# A nanobody against the strand and loops of a PTS EIIB domain

The surface this nanobody covers is a stretch of β-sheet bordered by loops and a helix, with many acidic side chains among them. It belongs to a PTS EIIB type-2 domain-containing protein from Bacilli. No experiments stand behind this account: structures and binding effects alike are computational predictions.

Target sequence: MANNKKNILFVCATGIATSTVVAEKTMDFLHENGLDADYVQTNVASLPEYDKNDADLIVATTEVPYETGIPVIRALPLITGIGADKVLDDIKKEIEK

Starting nanobody: QVQLQESGGGLVQAGGSLRLSCTTSGFTSSIFSISWFRQAPGEEREFVGRIVLNRGRTRYADSVKGRFTISRDNAKNTFYLQMNSLKTEDTAVYYCAARLRGGSEDYWGQGTQVTVSS

A model of the two together, with the target as the first chain:
Amino acid sequence: MANNKKNILFVCATGIATSTVVAEKTMDFLHENGLDADYVQTNVASLPEYDKNDADLIVATTEVPYETGIPVIRALPLITGIGADKVLDDIKKEIEK
Amino acid sequence: QVQLQESGGGLVQAGGSLRLSCTTSGFTSSIFSISWFRQAPGEEREFVGRIVLNRGRTRYADSVKGRFTISRDNAKNTFYLQMNSLKTEDTAVYYCAARLRGGSEDYWGQGTQVTVSS
Repeated sequence: MANNKKNILFVCATGIATSTVVAEKTMDFLHENGLDADYVQTNVASLPEYDKNDADLIVATTEVPYETGIPVIRALPLITGIGADKVLDDIKKEIEK
Repeated sequence: QVQLQESGGGLVQAGGSLRLSCTTSGFTSSIFSISWFRQAPGEEREFVGRIVLNRGRTRYADSVKGRFTISRDNAKNTFYLQMNSLKTEDTAVYYCAARLRGGSEDYWGQGTQVTVSS
């Protein structure tokens, strides 16, 4: 049986407070839906050190100005509360792939 | 708490080989990645390579590709940097760093000196 745990990069421009909130909300939602993932929190400056072989999804509260080869979901709605359900559903769809 | 210790540094002639070790304690099952960095005097710290553990994949800086290899010893929770075809420009203090699953911070060792003489 495939042990296909996905890797998520949670990305913000500065500080980790917003990516921590985003990570907590995302992982809670995934667990409530019977899903799991590995993740780390990082910043835009460190993104060139990762490629599609290292991670399956970027969840970012900021613009990602590079073509990384990794799908990007903008997750500011998880902070603001407006449109959060749509973002969580999009994340779930990417993890289910 | 989380501790990393590098060892295996020393003096080696150009063209030679050296194997560094990074011994981890306290969090081996929680590690997301192990990275190697190096820093020569008066220079910025430079990325050397990384292994992401849930996939076993490695990535190397262009300056060391084909010469350096990262591996692990599952029995001892030790990670290695095998350095072949060493050049004088490889002279630096080498550091290993761990990123834990769910983490945003790296845990660093104290470094080990590698000196390559001609």

Numbering is sequential along each chain, not by an antibody scheme. The binder's CDR3 runs beside the target strand from Asp38 to Gln41, CDR1 rests on the sheet, and CDR2 reaches toward the target's Glu49 to Asp56. Each design makes its swaps in the running best, initially the starting nanobody.

## The sheet around the target's Asn7 and Asp38

The first design combines Asn54Tyr and Arg59Tyr. Asn54 hydrogen-bonds to the target's Asn7 and Asp38, and Arg59 to its Glu49 backbone. Our model estimates that the pair greatly diminishes binding. The variant cannot be placed reliably, so its contacts are unknown, but bulky rings may be unable to reproduce those bonds.

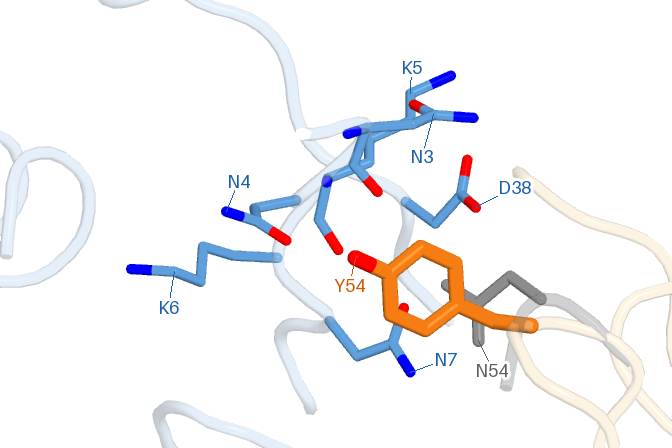
Asn54Tyr laid onto the earlier pose, with the old side chain gray, the new one orange, and target residues, including Asn7 and Asp38, blue. These views use one predicted model apiece and draw its polar contacts as dashes; the discussion ignores those that don't recur across predictions.

Asn54Gln lengthens the same amide, while Gly102Val replaces a glycine whose backbone bonds to that of the target's Tyr39. Following these swaps, the target is predicted to be bound less well than by the running best. The new pose is uncertain; a misplaced amide or a crowded backbone could be responsible.

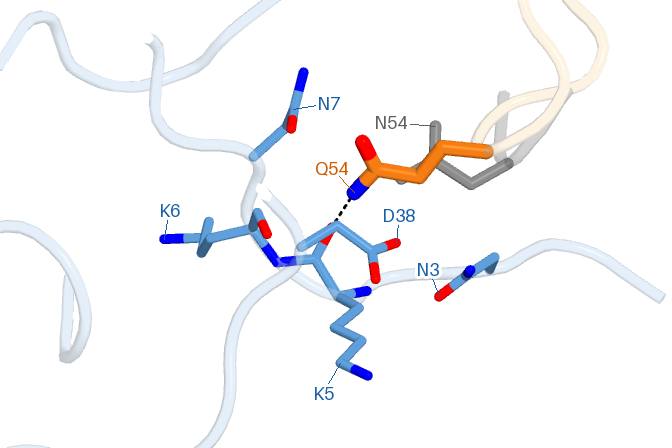
Asn54Gln near the target's Lys5, Asn7 and Asp38.

Phe32Ile removes a ring lying against the target's Asn7, Asp38 and Val40, and Gly102Ala adds a methyl opposite its Tyr39. This variant gives a large predicted loss of affinity. No dependable pose emerges, though isoleucine plausibly covers the sheet less fully than a flat ring.

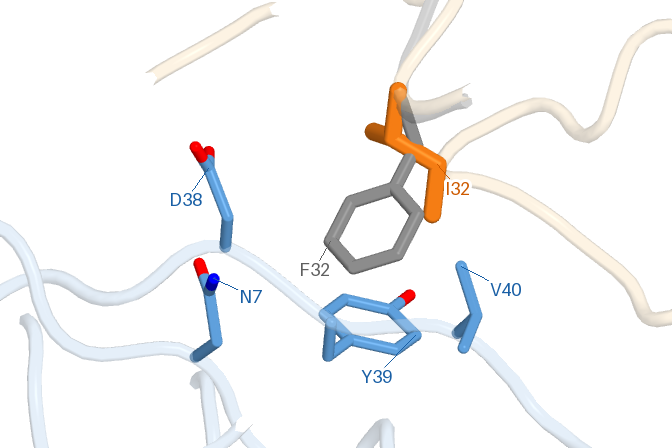
Phe32Ile laid onto the earlier pose, by the target's Asn7, Asp38 and Val40.

Phe32Tyr adds a hydroxyl to that ring. With it, Arg101His replaces an arginine that forms a salt bridge with the target's Asp38 but lies near its positive Lys5. Our model estimates that binding weakens. With the geometry unresolved, either a poorly accommodated hydroxyl or the histidine may be at fault.

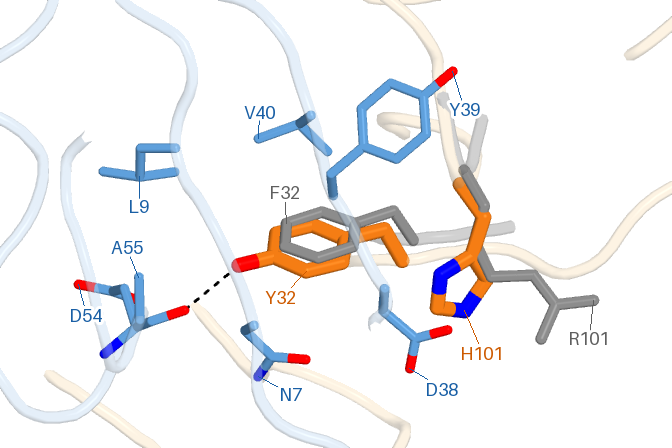
Phe32Tyr and Arg101His with the target's Asn7, Asp38, Tyr39 and Val40.

## CDR3 along the target strand

Arg99Ile alone replaces a side chain that leans on the target's Val40 and hydrogen-bonds to its Gln41 backbone. After this swap, the target is expected to be held less tightly than by the running best. The new contacts are unclear, but isoleucine's side chain cannot donate that bond, which may contribute.

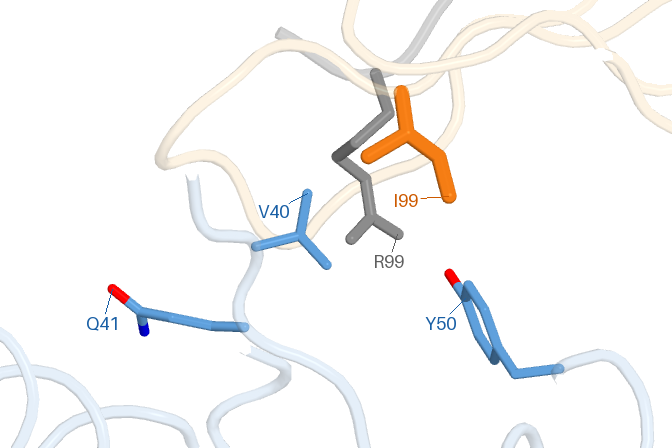
Arg99Ile beside the target's Val40, Gln41 and Tyr50.

Arg99Gln and Arg101Asp remove the arginines that meet the target's Val40, Gln41 and Asp38. The variant shows a predicted drop in affinity. Its placement is doubtful, although an aspartate facing the target's Asp38 would probably turn attraction into repulsion.

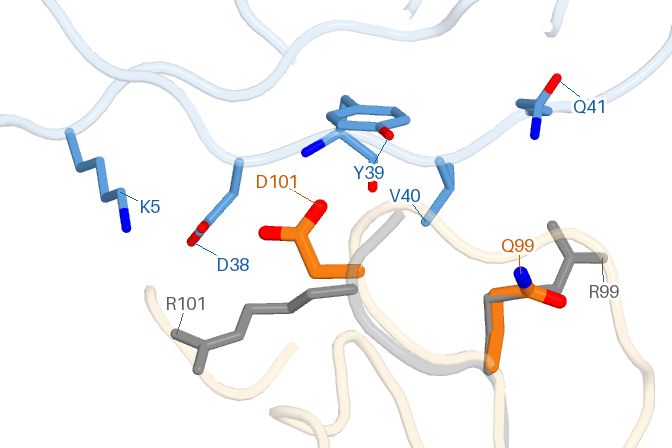
Arg99Gln and Arg101Asp laid onto the earlier pose, by the target's Lys5, Asp38 and Val40.

Arg99Ile is next paired with Ser104Pro, at a serine nestled against the target's Ile16 and Gln41. Our model estimates that together they reduce binding. No pose is trustworthy. Proline may constrain the loop, but Arg99Ile alone also loses ground, so proline's share is unknown.

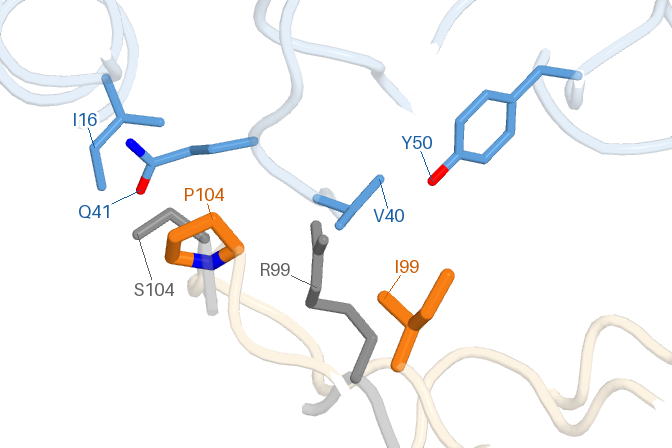
Arg99Ile and Ser104Pro near the target's Ile16, Val40 and Gln41.

Gly102Val and Ser104Met enlarge the glycine bonded to the target's Tyr39 and the serine touching its Ile16 and Gln41. With both, the target is predicted to be bound more weakly than by the running best. The arrangement stays unsettled; added bulk might hold CDR3 away from the strand.

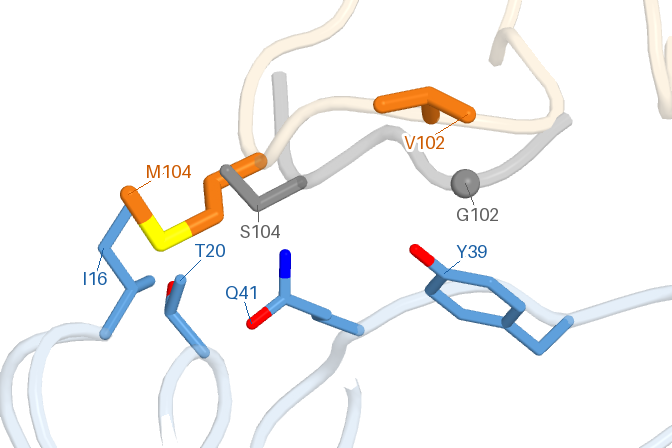
Ser104Met and Gly102Val laid onto the earlier pose, by the target's Ile16, Tyr39 and Gln41.

## The acidic loop and the neighboring sheet

Val52Lys replaces a valine resting on the target's Asp54, and Arg59Asn shortens the arginine that reaches its Glu49 backbone. This variant brings a predicted loss of affinity. Its contacts cannot be assigned. Although lysine seems suited to an acidic surface, it may fit poorly here, or asparagine may fall short of its partner.

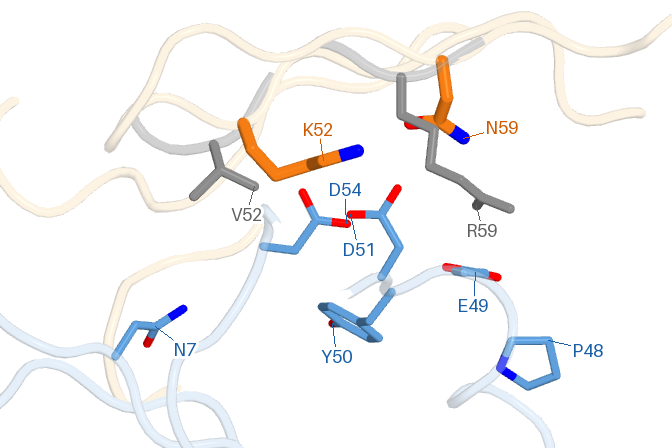
Arg59Asn and Val52Lys with the target's Glu49, Asp51 and Asp54.

Arg57Gln changes a residue that only grazes the target's Asn53, while Arg99Ile again removes the arginine at its Val40 and Gln41. Our model estimates that binding is about unchanged, and the running best stays. Gln57 now sits against the target's Asn53, and Ile99 keeps the Val40 contact without the backbone bond. Since Arg99Ile alone is unfavorable, Gln57 appears to compensate.

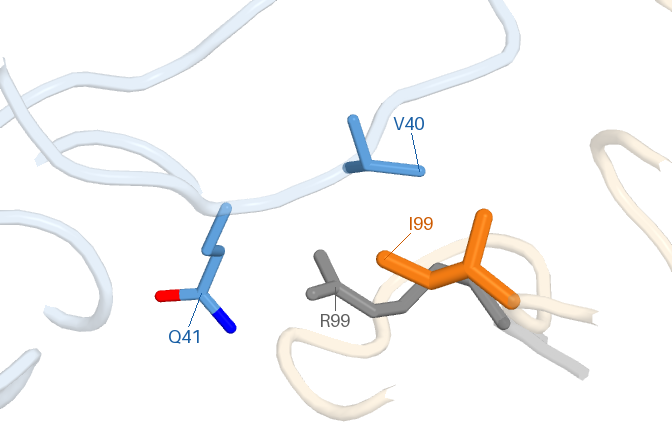
Arg99Ile beside the target's Val40 and Gln41.

Arg99Phe puts a ring in place of that same arginine. Following the swap, the target is expected to be bound less well than by the running best. The pose is indeterminate, but a rigid ring may fit awkwardly while offering no replacement hydrogen bond.

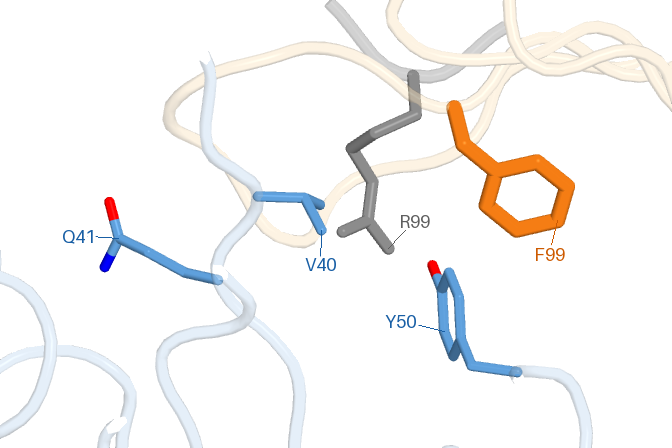
Arg99Phe near the target's Val40, Gln41 and Tyr50.

Arg57Ile and Leu100Phe alter marginal contacts, the former with the target's Asn53 and the latter with its Tyr39 and Val40. The variant has roughly equal predicted affinity and is not kept. Ile57 settles against the target's Asn53, while Phe100 remains peripheral, probably too far out for its ring to matter.

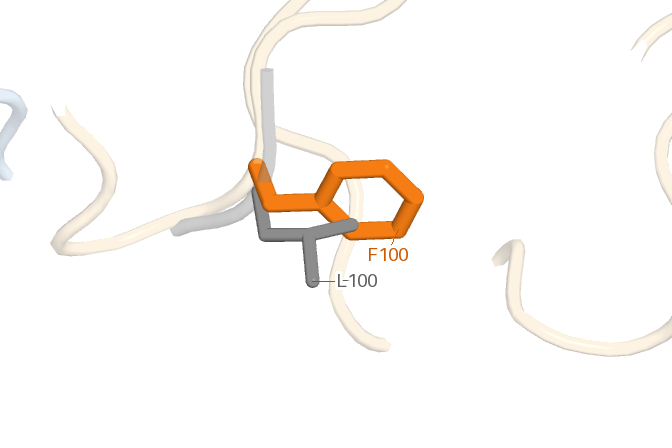
Leu100Phe, with no target residue close enough to be drawn.

Phe32Val shrinks the side chain covering the target's Asn7, Asp38 and Val40, and Arg59Glu reverses the charge beside its Glu49. Our model estimates that binding falls sharply. Without a reliable pose, lost packing and repulsion from the acidic loop are both plausible causes.

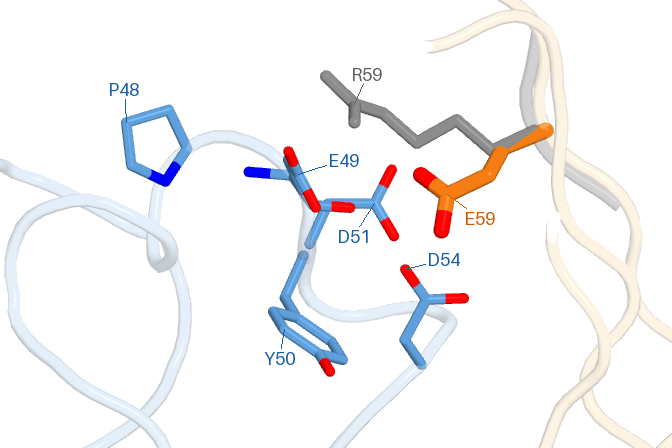
Arg59Glu laid onto the earlier pose, among the target's Glu49, Asp51 and Asp54.

## The backbone around the target's Tyr39

Gly102Phe alone replaces the glycine paired with the backbone of the target's Tyr39. With this swap, the target is predicted to be held more loosely than by the running best. The new geometry is uncertain, but the pairing may need glycine's small size or conformational freedom.

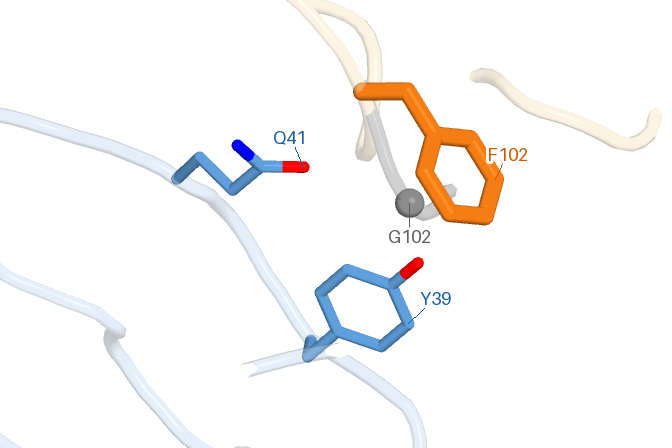
Gly102Phe by the target's Tyr39 and Gln41.

Arg99His and Gly102Tyr introduce rings where arginine meets the target's Val40 and Gln41 and glycine bonds to its Tyr39. This variant registers a predicted decline in affinity. It finds no clear placement, and the rings may obstruct a close approach to the strand.

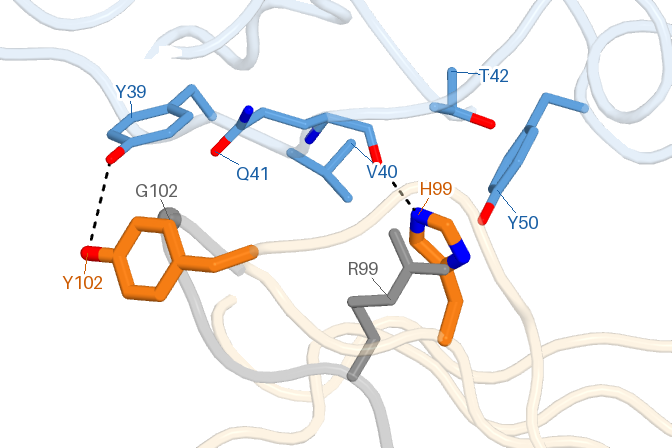
Arg99His and Gly102Tyr along the target's Tyr39, Val40 and Gln41.

Arg101Asn exchanges the arginine bridged to the target's Asp38, and close to its Lys5, for a short neutral amide. Our model estimates that the swap boosts binding, and this design becomes the running best. Asn101 lies against the target's Asp38 and hydrogen-bonds to it and to the Tyr39 backbone; the binder's Phe32 also gains contact with that tyrosine. These interactions, with relief from like-charge repulsion, seem to outweigh the lost salt bridge.

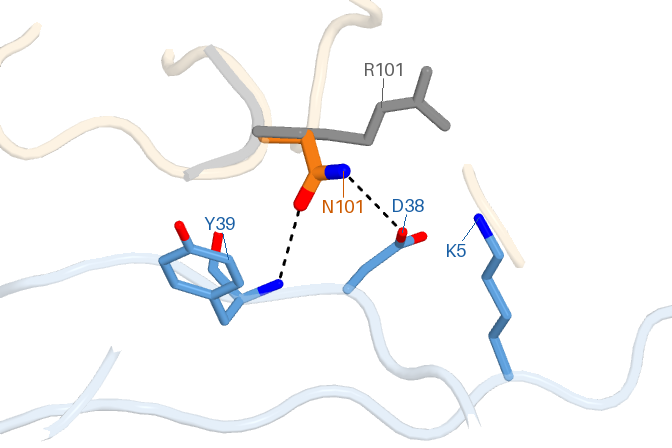
Arg101Asn with the target's Lys5, Asp38 and Tyr39.

With Asn101 in place, Gly102Ile adds a branched side chain at the backbone link to the target's Tyr39. Afterward, the target is expected to be bound far less well than by the running best. No credible pose results, but the outcome fits the idea that this position accommodates side chains poorly.

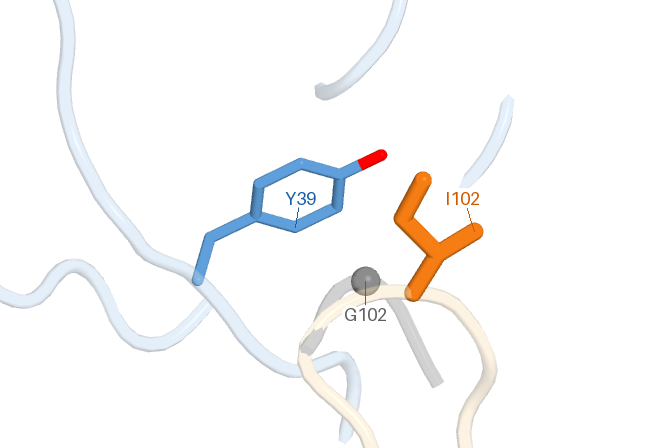
Gly102Ile laid onto the earlier pose, beside the target's Tyr39.

## The surface between the target's Val40 and Asp54

Ser33Tyr enlarges a serine with no steady target contact, and Arg57Tyr replaces an arginine that now rests against the target's Asn53. The variant yields a large predicted gain in affinity, and both swaps join Asn101 in the running best. Tyr33 meets the target's Tyr50, while Tyr57 lies against its Asp51 and Asn53 and hydrogen-bonds to Asp51. The binder's Arg55 also gains a bond to the target's Asn53 backbone. The tyrosines probably help by widening the interface, though their contributions cannot be separated.

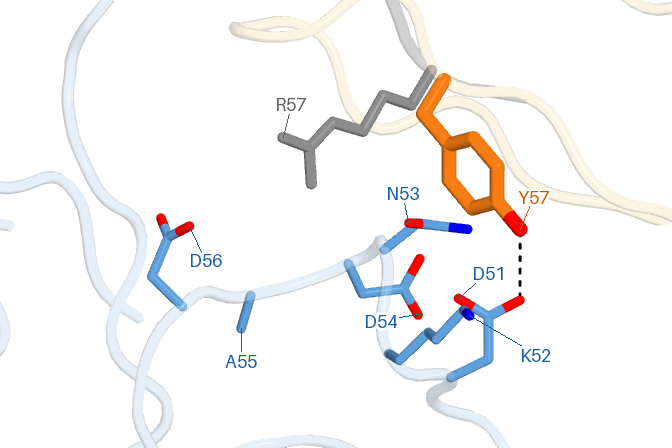
Arg57Tyr with the target's Asp51, Asn53 and Asp54.

Val52Ile extends the valine touching the target's Asp54, and Arg99Met replaces the arginine at its Val40 and Gln41. Our model estimates that the pair strengthens binding, and both are kept. Ile52 and Met99 retain contact with the target's Asp54 and Val40 respectively, and the Gln41 bond is lost, so the contacts do not explain the gain. Isoleucine may fill space better at 52, or flexible methionine may fit at 99 more easily than branched or ring-shaped residues.

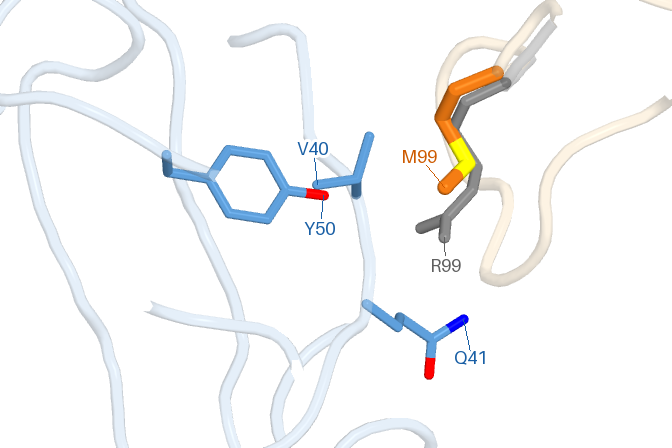
Arg99Met near the target's Val40, Gln41 and Tyr50.

## The interface as a whole

The best design overall carries Ser33Tyr, Val52Ile, Arg57Tyr, Arg99Met and Arg101Asn. It is predicted to bind far better than the starting nanobody, with a confidently modelled interface.

Final nanobody: QVQLQESGGGLVQAGGSLRLSCTTSGFTSSIFYISWFRQAPGEEREFVGRIILNRGYTRYADSVKGRFTISRDNAKNTFYLQMNSLKTEDTAVYYCAAMLNGGSEDYWGQGTQVTVSS

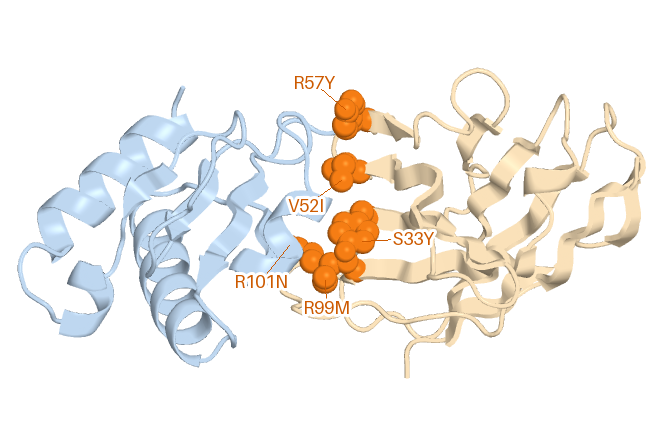
The whole final complex, with the target pale blue, the binder pale orange and side chains that differ from the start as orange spheres.

Along the strand, the predictions favor a close-fitting CDR3. The binder's Gly102 and Gly103 pair with the backbone of the target's Tyr39 and Gln41, and a short neutral amide at 101 serves the target's Asp38 without opposing its Lys5. On the sheet, they favor keeping the binder's Phe32 for packing and Asn54 for hydrogen bonding, with a long flexible side chain at 99, where methionine succeeds in company with Ile52.

Toward the acidic loop, the favored binder has tyrosines at 33 and 57 and an aliphatic residue at 52. It retains Arg50, Arg55 and Arg59 for bonds to the target backbone, with Arg55 also bridging to the target's Asp56 and Arg59 to its Asp51 and Asp54.

The predictions argue against any side chain at binder position 102, and against isoleucine or phenylalanine as a lone swap at 99. Replacing Phe32, Asn54, Arg59 or Ser104, or placing an acid at 101, also looks best avoided, though that evidence comes only from combined swaps.